# A nanobody at the helix and strand of an oxidoreductase subunit

On NAD(P)H-dependent oxidoreductase subunit E from *Niameybacter* sp., a helix lies beside an exposed strand, offering a mix of charged side chains, nonpolar patches and backbone available for hydrogen bonding. This is the surface our nanobody covers. Every structure and binding effect described here is a computed prediction rather than a measurement.

Target sequence: MEVKVCVGSACYVKGSHEVIEELHEFIKMYHLEKQVVLKAAFCLGHCTEAVSVEIDGTVYGVPKEGVKDFFDQQIYRSVRPCK

Starting nanobody: QVQLVESGGGLVQPGGSLRLSCAASGFTSKIIAMGWYRQAPGKQRELVARFPSGGATDYADSVKGRFTISGDNAKNTVYLQMNSLKPEDTAVYYCNALTVDEDDAYRLYTYWGQGTQVTVSS

Predicted structure:
Amino acid sequence: MEVKVCVGSACYVKGSHEVIEELHEFIKMYHLEKQVVLKAAFCLGHCTEAVSVEIDGTVYGVPKEGVKDFFDQQIYRSVRPCK
Amino acid sequence: QVQLVESGGGLVQPGGSLRLSCAASGFTSKIIAMGWYRQAPGKQRELVARFPSGGATDYADSVKGRFTISGDNAKNTVYLQMNSLKPEDTAVYYCNALTVDEDDAYRLYTYWGQGTQVTVSS
């Protein structure tokens, strides 16, 4: 599963570094390093009020405070830990 | 071997100064940001300062005007100059790096150093 996070300068102002760090921590906490990969994207064209994150062609706006809910709803439900 | 190595921590009196260094080595992917975080006992890790590659530096409100982050691109090193230290600044300080691997379809990696203890006490 590929999760693309915008790293353009506009998204850095909105907190893309923190979004990336929190997503990596959740991936590690749930042992999903083999199922989920974070990738950089440049200019997803939808940077309005939050950090742009793309999964399978769908762009989400993820605020710094909403990373947990985004991970649970869009990432964790789509994958599960491998034994 | 990929490493982030912090140095410069120690014991200082209130009002004193320390300069932390973080040297990055062994990286094969491009470093796009480095920064400093800190964690006091019983508290969550918090951002202290960000040093993005080609953007403005940023600081936590509690350290603005007292701490300065800078970098040496030739050495892949960032520095944190800490002035007017307070007992509330006592924590383990961690260096952090965010990288992009252009050869692996722009995969993002995050790395943490081992931490260096800063203690501000009379």

Residues are numbered sequentially along each chain, without an antibody numbering scheme. The nanobody's binding loops are CDR1, CDR2 and CDR3, and each round mutates the best design so far, the incumbent.

## CDR3 and CDR2 across the strand and helix

Round 1 tries Ala105→Trp + Thr110→His in CDR3. Ala105 grazes the target's Lys39, and Thr110 hydrogen-bonds to its Glu21. Predicted binding is sharply reduced, and the nanobody has no reliable placement. Either larger side chain might crowd the interface, but there are no contacts to confirm it.

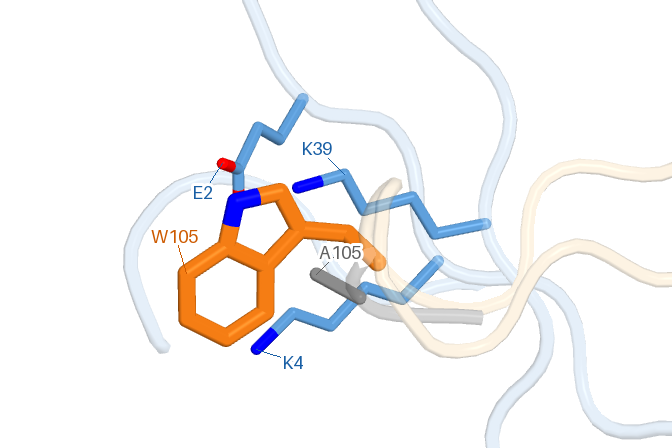
Ala105→Trp overlaid on the earlier pose near target Glu2, Lys4 and Lys39, with the old side chain gray, the new one orange and target residues blue. Each close-up shows one of several predicted models, with close polar atoms joined by dashes; only those that persist from model to model count as bonds in the text.

Round 2 makes Tyr106→Leu + Thr110→Asp. Tyr106 rests against target Ala40 and Phe42 and shares a backbone hydrogen bond with Ala40, while Thr110 bonds to target Glu21. The variant comes out behind in the prediction, its pose uncertain. Aspartate beside a glutamate suggests charge repulsion, though the leucine could also contribute.

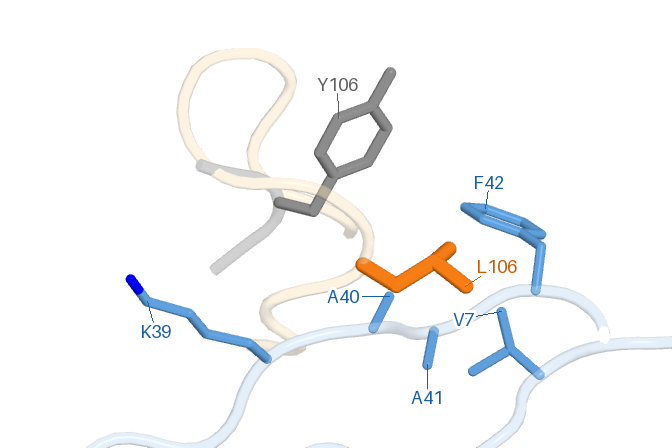
Tyr106→Leu overlaid on the earlier pose, with target Val7, Lys39, Ala40 and Phe42.

Round 3 combines Arg50→Phe + Ala105→Gly + Tyr106→Arg. Arg50, in CDR2, forms a salt bridge with target Glu18; the other two lie along target Lys39, Ala40 and Phe42. The modelled interaction gets stronger, making this the incumbent.

Phe50 now lies against target Tyr12 and His17, and the nanobody's framework residue Leu47 reaches target Glu18. Arg106 loses the tyrosine's packing but keeps its backbone bond. Contact between rings may be worth more here than the salt bridge, although no mutation is tested alone.

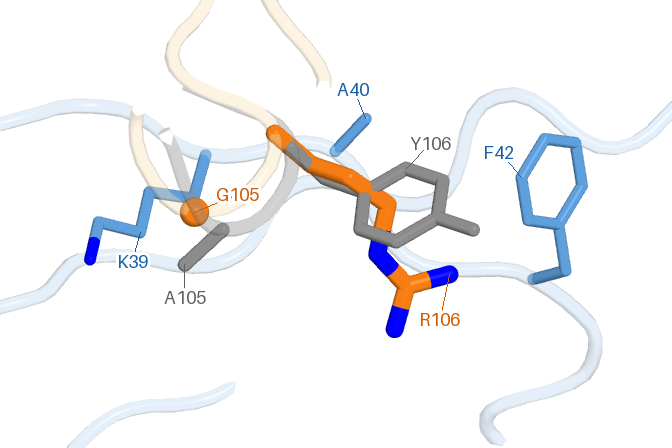
Tyr106→Arg and Ala105→Gly beside target Lys39, Ala40 and Phe42.

Round 4 tests Leu98→Val + Thr110→Pro, where CDR3 faces the helix. Leu98 touches target His17 and Ile20, and Thr110 now leans on target Glu21 and His24. The predicted effect is negative, and no dependable pose emerges. Valine has less reach than leucine, and proline restricts the backbone, so either could loosen the fit.

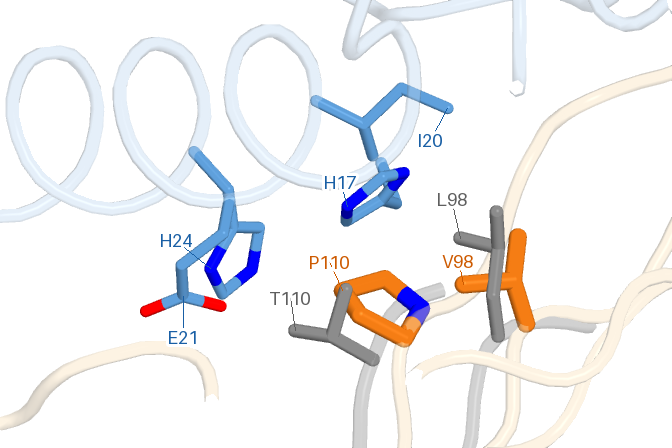
Thr110→Pro and Leu98→Val with target His17, Ile20, Glu21 and His24.

Round 5 brings Gly54→Thr + Val100→Gly + Arg107→Leu. CDR2's Gly54 skims target Ser9, while CDR3's Val100 and Arg107 meet target Ala40 and Val37, respectively. Predicted binding is reduced, with the placement unresolved. Removing the valine side chain plausibly costs packing and makes the loop floppier, but the other mutations may matter too.

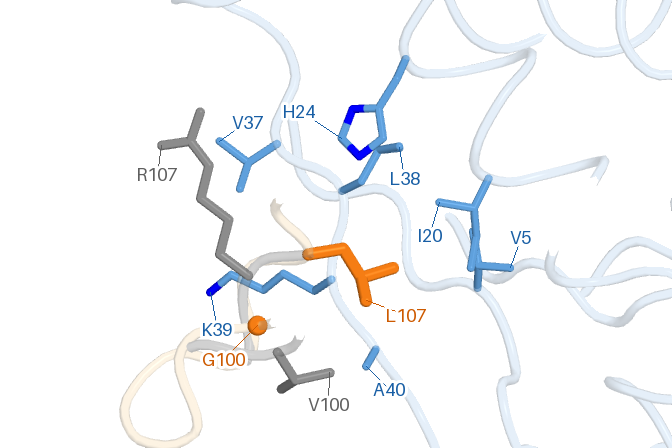
Arg107→Leu and Val100→Gly near the target strand from Val37 to Ala40.

## Around the target's Tyr12, Ile20 and His24

Round 6 pairs Pro52→Thr + Thr110→Val. Pro52, in CDR2, sits against target Tyr12, and Thr110 against target Glu21 and His24. This design comes out far ahead in the prediction and becomes the incumbent.

Thr52 stays on target Tyr12, and Val110 on target His24. The nanobody's Tyr37, Leu47 and Phe50 gain contacts with target Glu21, His17 and Val13, respectively, although its Leu108 loses a backbone hydrogen bond to target His24. Valine resembles threonine with a methyl replacing the hydroxyl, which may seat better on the helix. Removing the proline could also let CDR2 settle.

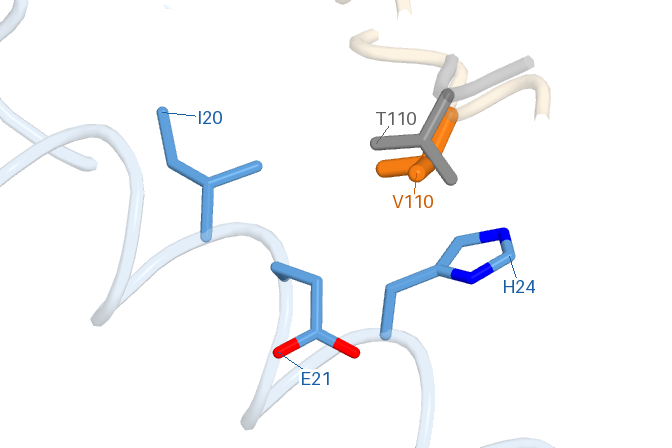
Thr110→Val beside target Ile20, Glu21 and His24.

Round 7 introduces Ala33→Glu + Leu98→Ile + Leu108→Ser. CDR1's Ala33 touches target Tyr12, and Leu98 touches target His17 and Ile20. Leu108 nestles among target Ile20, Leu38, Lys39 and Ala40, pairing backbones with Leu38. The modelled interaction gets much weaker.

The nanobody moves to another site, where Glu33 bonds with target Tyr76 and Arg80, Ile98 meets target Pro81 and Cys82, and Ser108 also meets that proline. Losing the large nonpolar side chain at 108, or adding charge at 33, probably makes the original site less attractive.

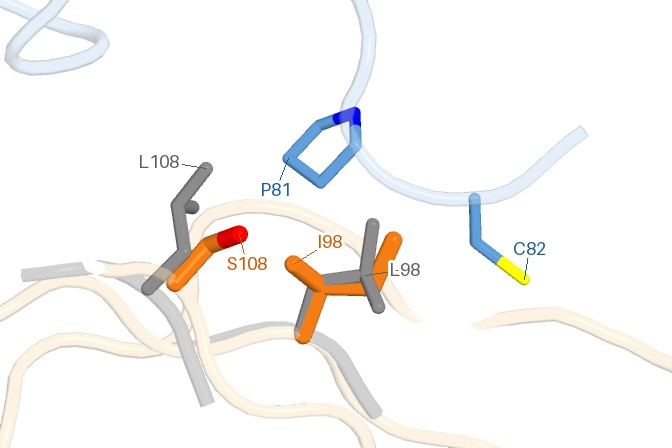
Leu108→Ser and Leu98→Ile near target Pro81 and Cys82, with the old binder overlaid on the new pose.

Round 8 tries Leu98→Tyr + Gly105→Asp. The leucine lies on target His17 and Ile20, and the glycine only brushes target Lys39. The predicted effect is strongly negative, leaving no trustworthy pose. Tyrosine may be too bulky for the space against the helix, or aspartate may disfavor a loop shape that glycine allows.

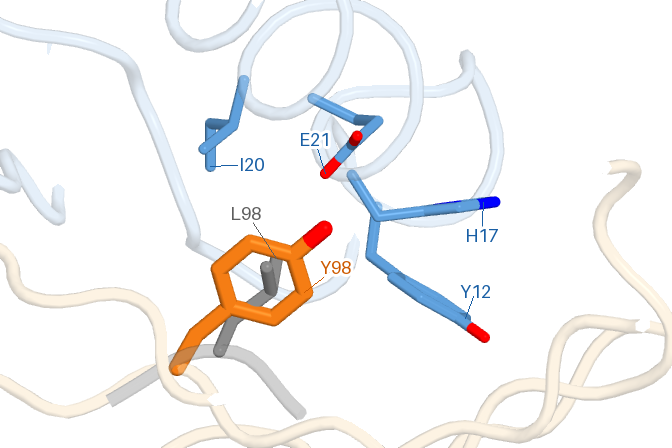
Leu98→Tyr with target Tyr12, His17, Ile20 and Glu21.

## From the strand edge to the target's His17

Round 9 makes Asp58→Trp + Arg106→Gly + Arg107→Leu. CDR2's Asp58 is marginally in contact with target Val13. Arg106 bonds to the backbone of target Ala40 and by now touches target Phe42, while Arg107 lies on target Val37. Predicted binding is greatly reduced.

Trp58 only grazes target Val13 and Lys64. Gly106 keeps the backbone bond, the nanobody's Gly105 also bonds to target Ala40, and Leu107 touches target Val37 and Lys39. These contacts do not explain so large a loss, though consecutive glycines might leave CDR3 too flexible.

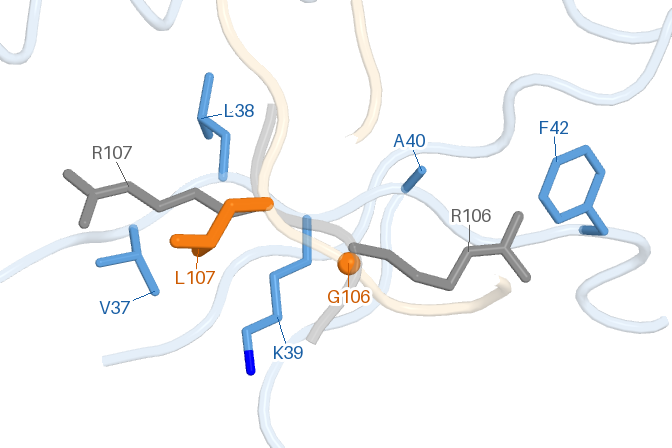
Arg106→Gly and Arg107→Leu along target Val37 to Ala40 and Phe42.

Round 10 tests Ile32→Leu + Phe50→Arg + Val110→Asn. CDR1's Ile32 contacts target Val7, Phe50 covers target Tyr12, Val13 and His17, and Val110 meets target His24. The variant falls far behind in the prediction.

Leu32 has no stable partner. Arg50 recovers the salt bridge to target Glu18 and hydrogen-bonds to target His17, while Asn110 bonds to target His24. Despite some gains elsewhere, the nanobody's Ala33, Tyr37 and Leu47 lose contacts. Added polar bonds apparently do not repay the lost packing.

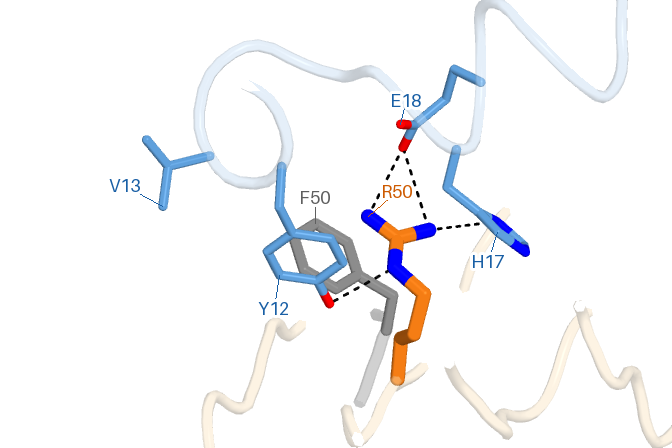
Phe50→Arg with target Tyr12, Val13, His17 and Glu18.

Round 11 combines Asp58→Gly + Leu98→Ile. Asp58 hardly reaches target Val13, whereas Leu98 presses on target His17 and Ile20. Predicted binding is improved, and both mutations pass into the incumbent.

Gly58 makes no consistent contact and Ile98 keeps the leucine's partners, so the contacts offer no clear reason. Isoleucine's branching may fit better, or removing the aspartate may help CDR2. The result does suggest that round 7's loss owes more to its other mutations.

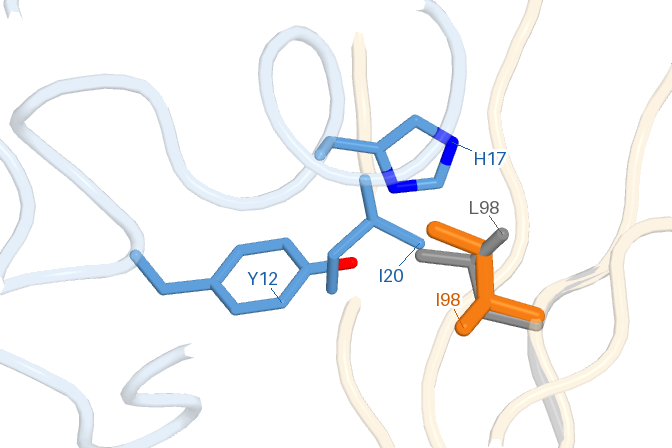
Leu98→Ile beside target Tyr12, His17 and Ile20.

Round 12 brings Gly35→Ala + Phe50→Ile. CDR1's Gly35 lightly touches target His17, and Phe50 spans target Tyr12, Val13 and His17. Predicted binding is essentially unchanged, so the incumbent stays.

Ala35 now rests on target His17, and Ile50 keeps the phenylalanine's partners except Val13. The nanobody's Tyr37 and Leu47 lose target Glu21 and His17, respectively. Gains and losses may cancel, and an aromatic ring seems dispensable at 50, at least alongside Ala35.

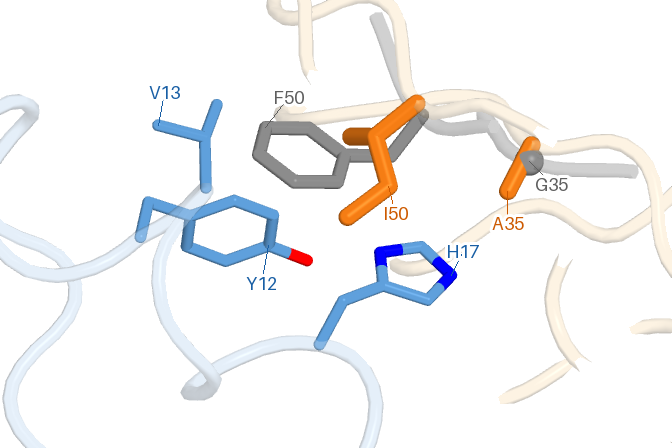
Phe50→Ile and Gly35→Ala with target Tyr12, Val13 and His17.

## The base of CDR3 against the helix

Round 13 pairs Ile98→Val + Leu108→Thr. Both existing residues touch target Ile20, with Ile98 also on target His17 and Leu108 on the strand from Leu38 to Ala40. The modelled interaction gets far weaker, and the pose cannot be assigned with confidence. Shortening both side chains probably hollows out the nonpolar center of the interface.

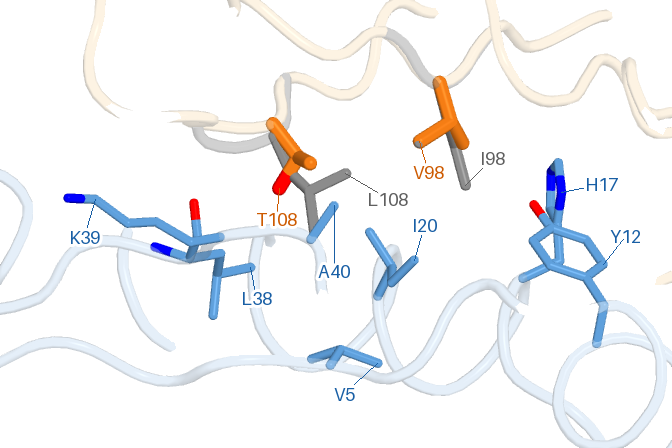
Leu108→Thr and Ile98→Val overlaid on the earlier pose, near target His17, Ile20 and Leu38 to Ala40.

Round 14 tries Ile32→Gly + Val110→His. Ile32 leans on target Val7, and Val110 now contacts both Glu21 and His24 of the target. The predicted effect is large and negative.

Gly32 loses steady contact, while His110 keeps both partners and adds a hydrogen bond to target His24. The missing isoleucine is the visible loss, as in round 10, but both rounds also put a polar residue at 110, so the causes cannot be separated.

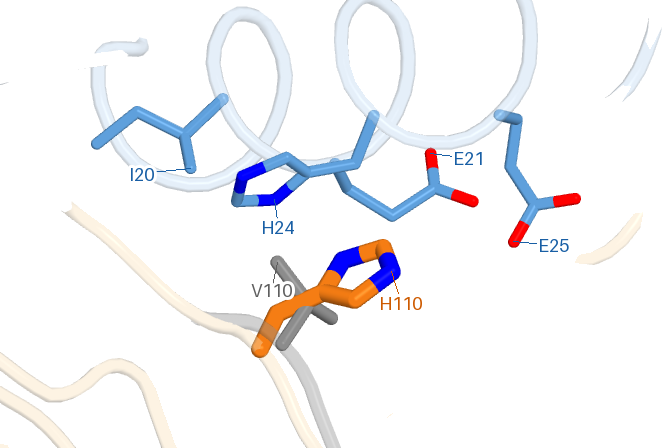
Val110→His beside target Ile20, Glu21, His24 and Glu25.

Round 15 makes Gly35→Ala + Thr57→Gly + Arg106→His. Gly35 and CDR2's Thr57 skim target His17 and Val13, respectively; Arg106 bonds to target Ala40 and touches target Phe42. The prediction comes out about level, and the incumbent is kept.

Ala35 again meets target His17, and Gly57 remains peripheral. The nanobody's Leu47 loses target His17, and its Phe50 loses target Val13. His106 gives up target Phe42 but retains the backbone bond, suggesting that the side chain matters less here.

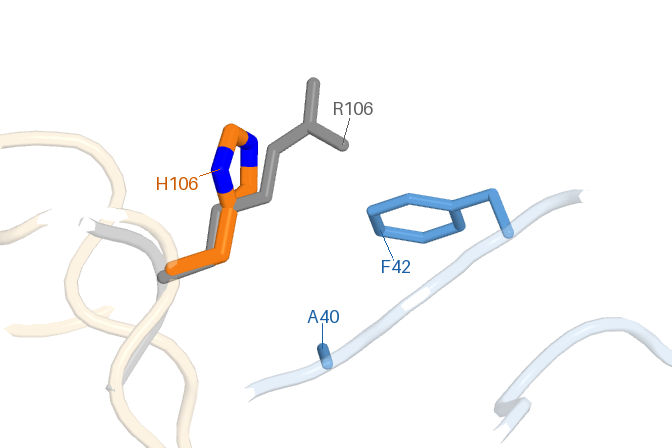
Arg106→His with target Ala40 and Phe42.

Round 16 tests Gly35→Thr + Asn96→Phe. Gly35 just reaches target His17, to which CDR3's Asn96 hydrogen-bonds. Predicted binding is heavily reduced.

Thr35 only brushes target Tyr12 and His17. Phe96 loses the hydrogen bond and lies against target Glu21, which the nanobody's Tyr37 no longer contacts. The likely cost is added bulk combined with leaving the histidine without its polar partner.

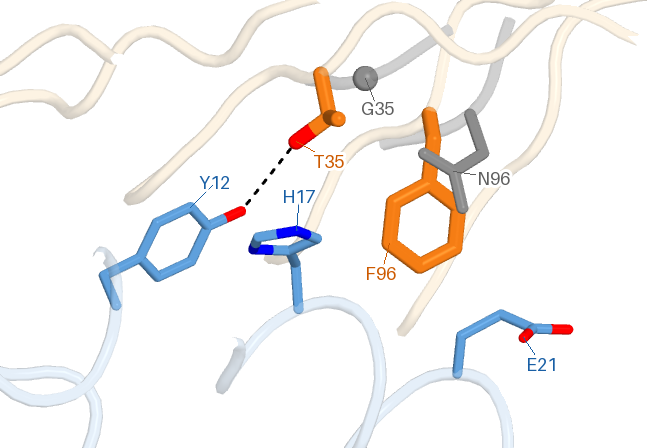
Asn96→Phe and Gly35→Thr near target Tyr12, His17 and Glu21.

## The interface as a whole

The best design is the incumbent from round 11, far ahead of the start in the prediction. It carries Arg50→Phe + Pro52→Thr + Asp58→Gly + Leu98→Ile + Ala105→Gly + Tyr106→Arg + Thr110→Val.

Final nanobody: QVQLVESGGGLVQPGGSLRLSCAASGFTSKIIAMGWYRQAPGKQRELVAFFTSGGATGYADSVKGRFTISGDNAKNTVYLQMNSLKPEDTAVYYCNAITVDEDDGRRLYVYWGQGTQVTVSS

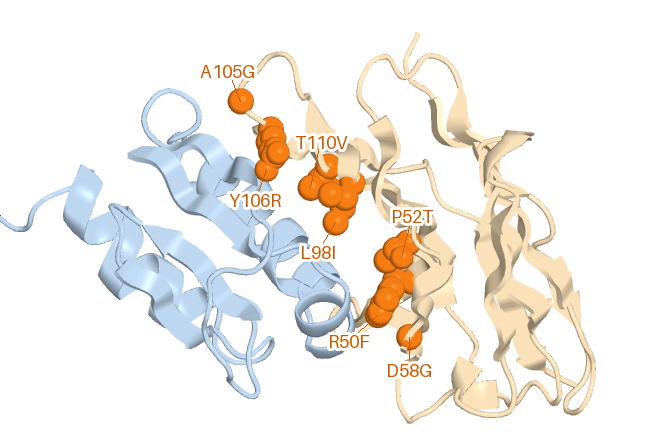
The final complex, with the target pale blue, the binder pale orange and side chains that differ from the start as orange spheres.

Because every round changes several residues, the preferences of individual positions are inferences. The predictions favor a nonpolar center around target Ile20, with isoleucine or leucine at nanobody position 98 and leucine at 108 bridging helix and strand. Around that center, they favor Ile32 on target Val7, Val100 on target Ala40 and a compact valine at 110 against target Glu21 and His24. Near target Tyr12, they favor a small Ala33 and a hydrophobic residue at 50.

The polar contacts worth keeping in these models are Asn96's hydrogen bond to target His17 and the backbone bonds from positions 106 and 108 to target Ala40 and Leu38. The final nanobody's framework also meets the helix through Tyr37, Leu47 and Trp112, with a salt bridge from Arg45 to target Glu21.

The predictions disfavor combinations that shrink positions 32, 98, 100 or 108, put large rings at 96 or 98, or place histidine, aspartate, asparagine or proline at 110. Above all, they favor keeping close nonpolar packing over trading it for extra hydrogen bonds or salt bridges.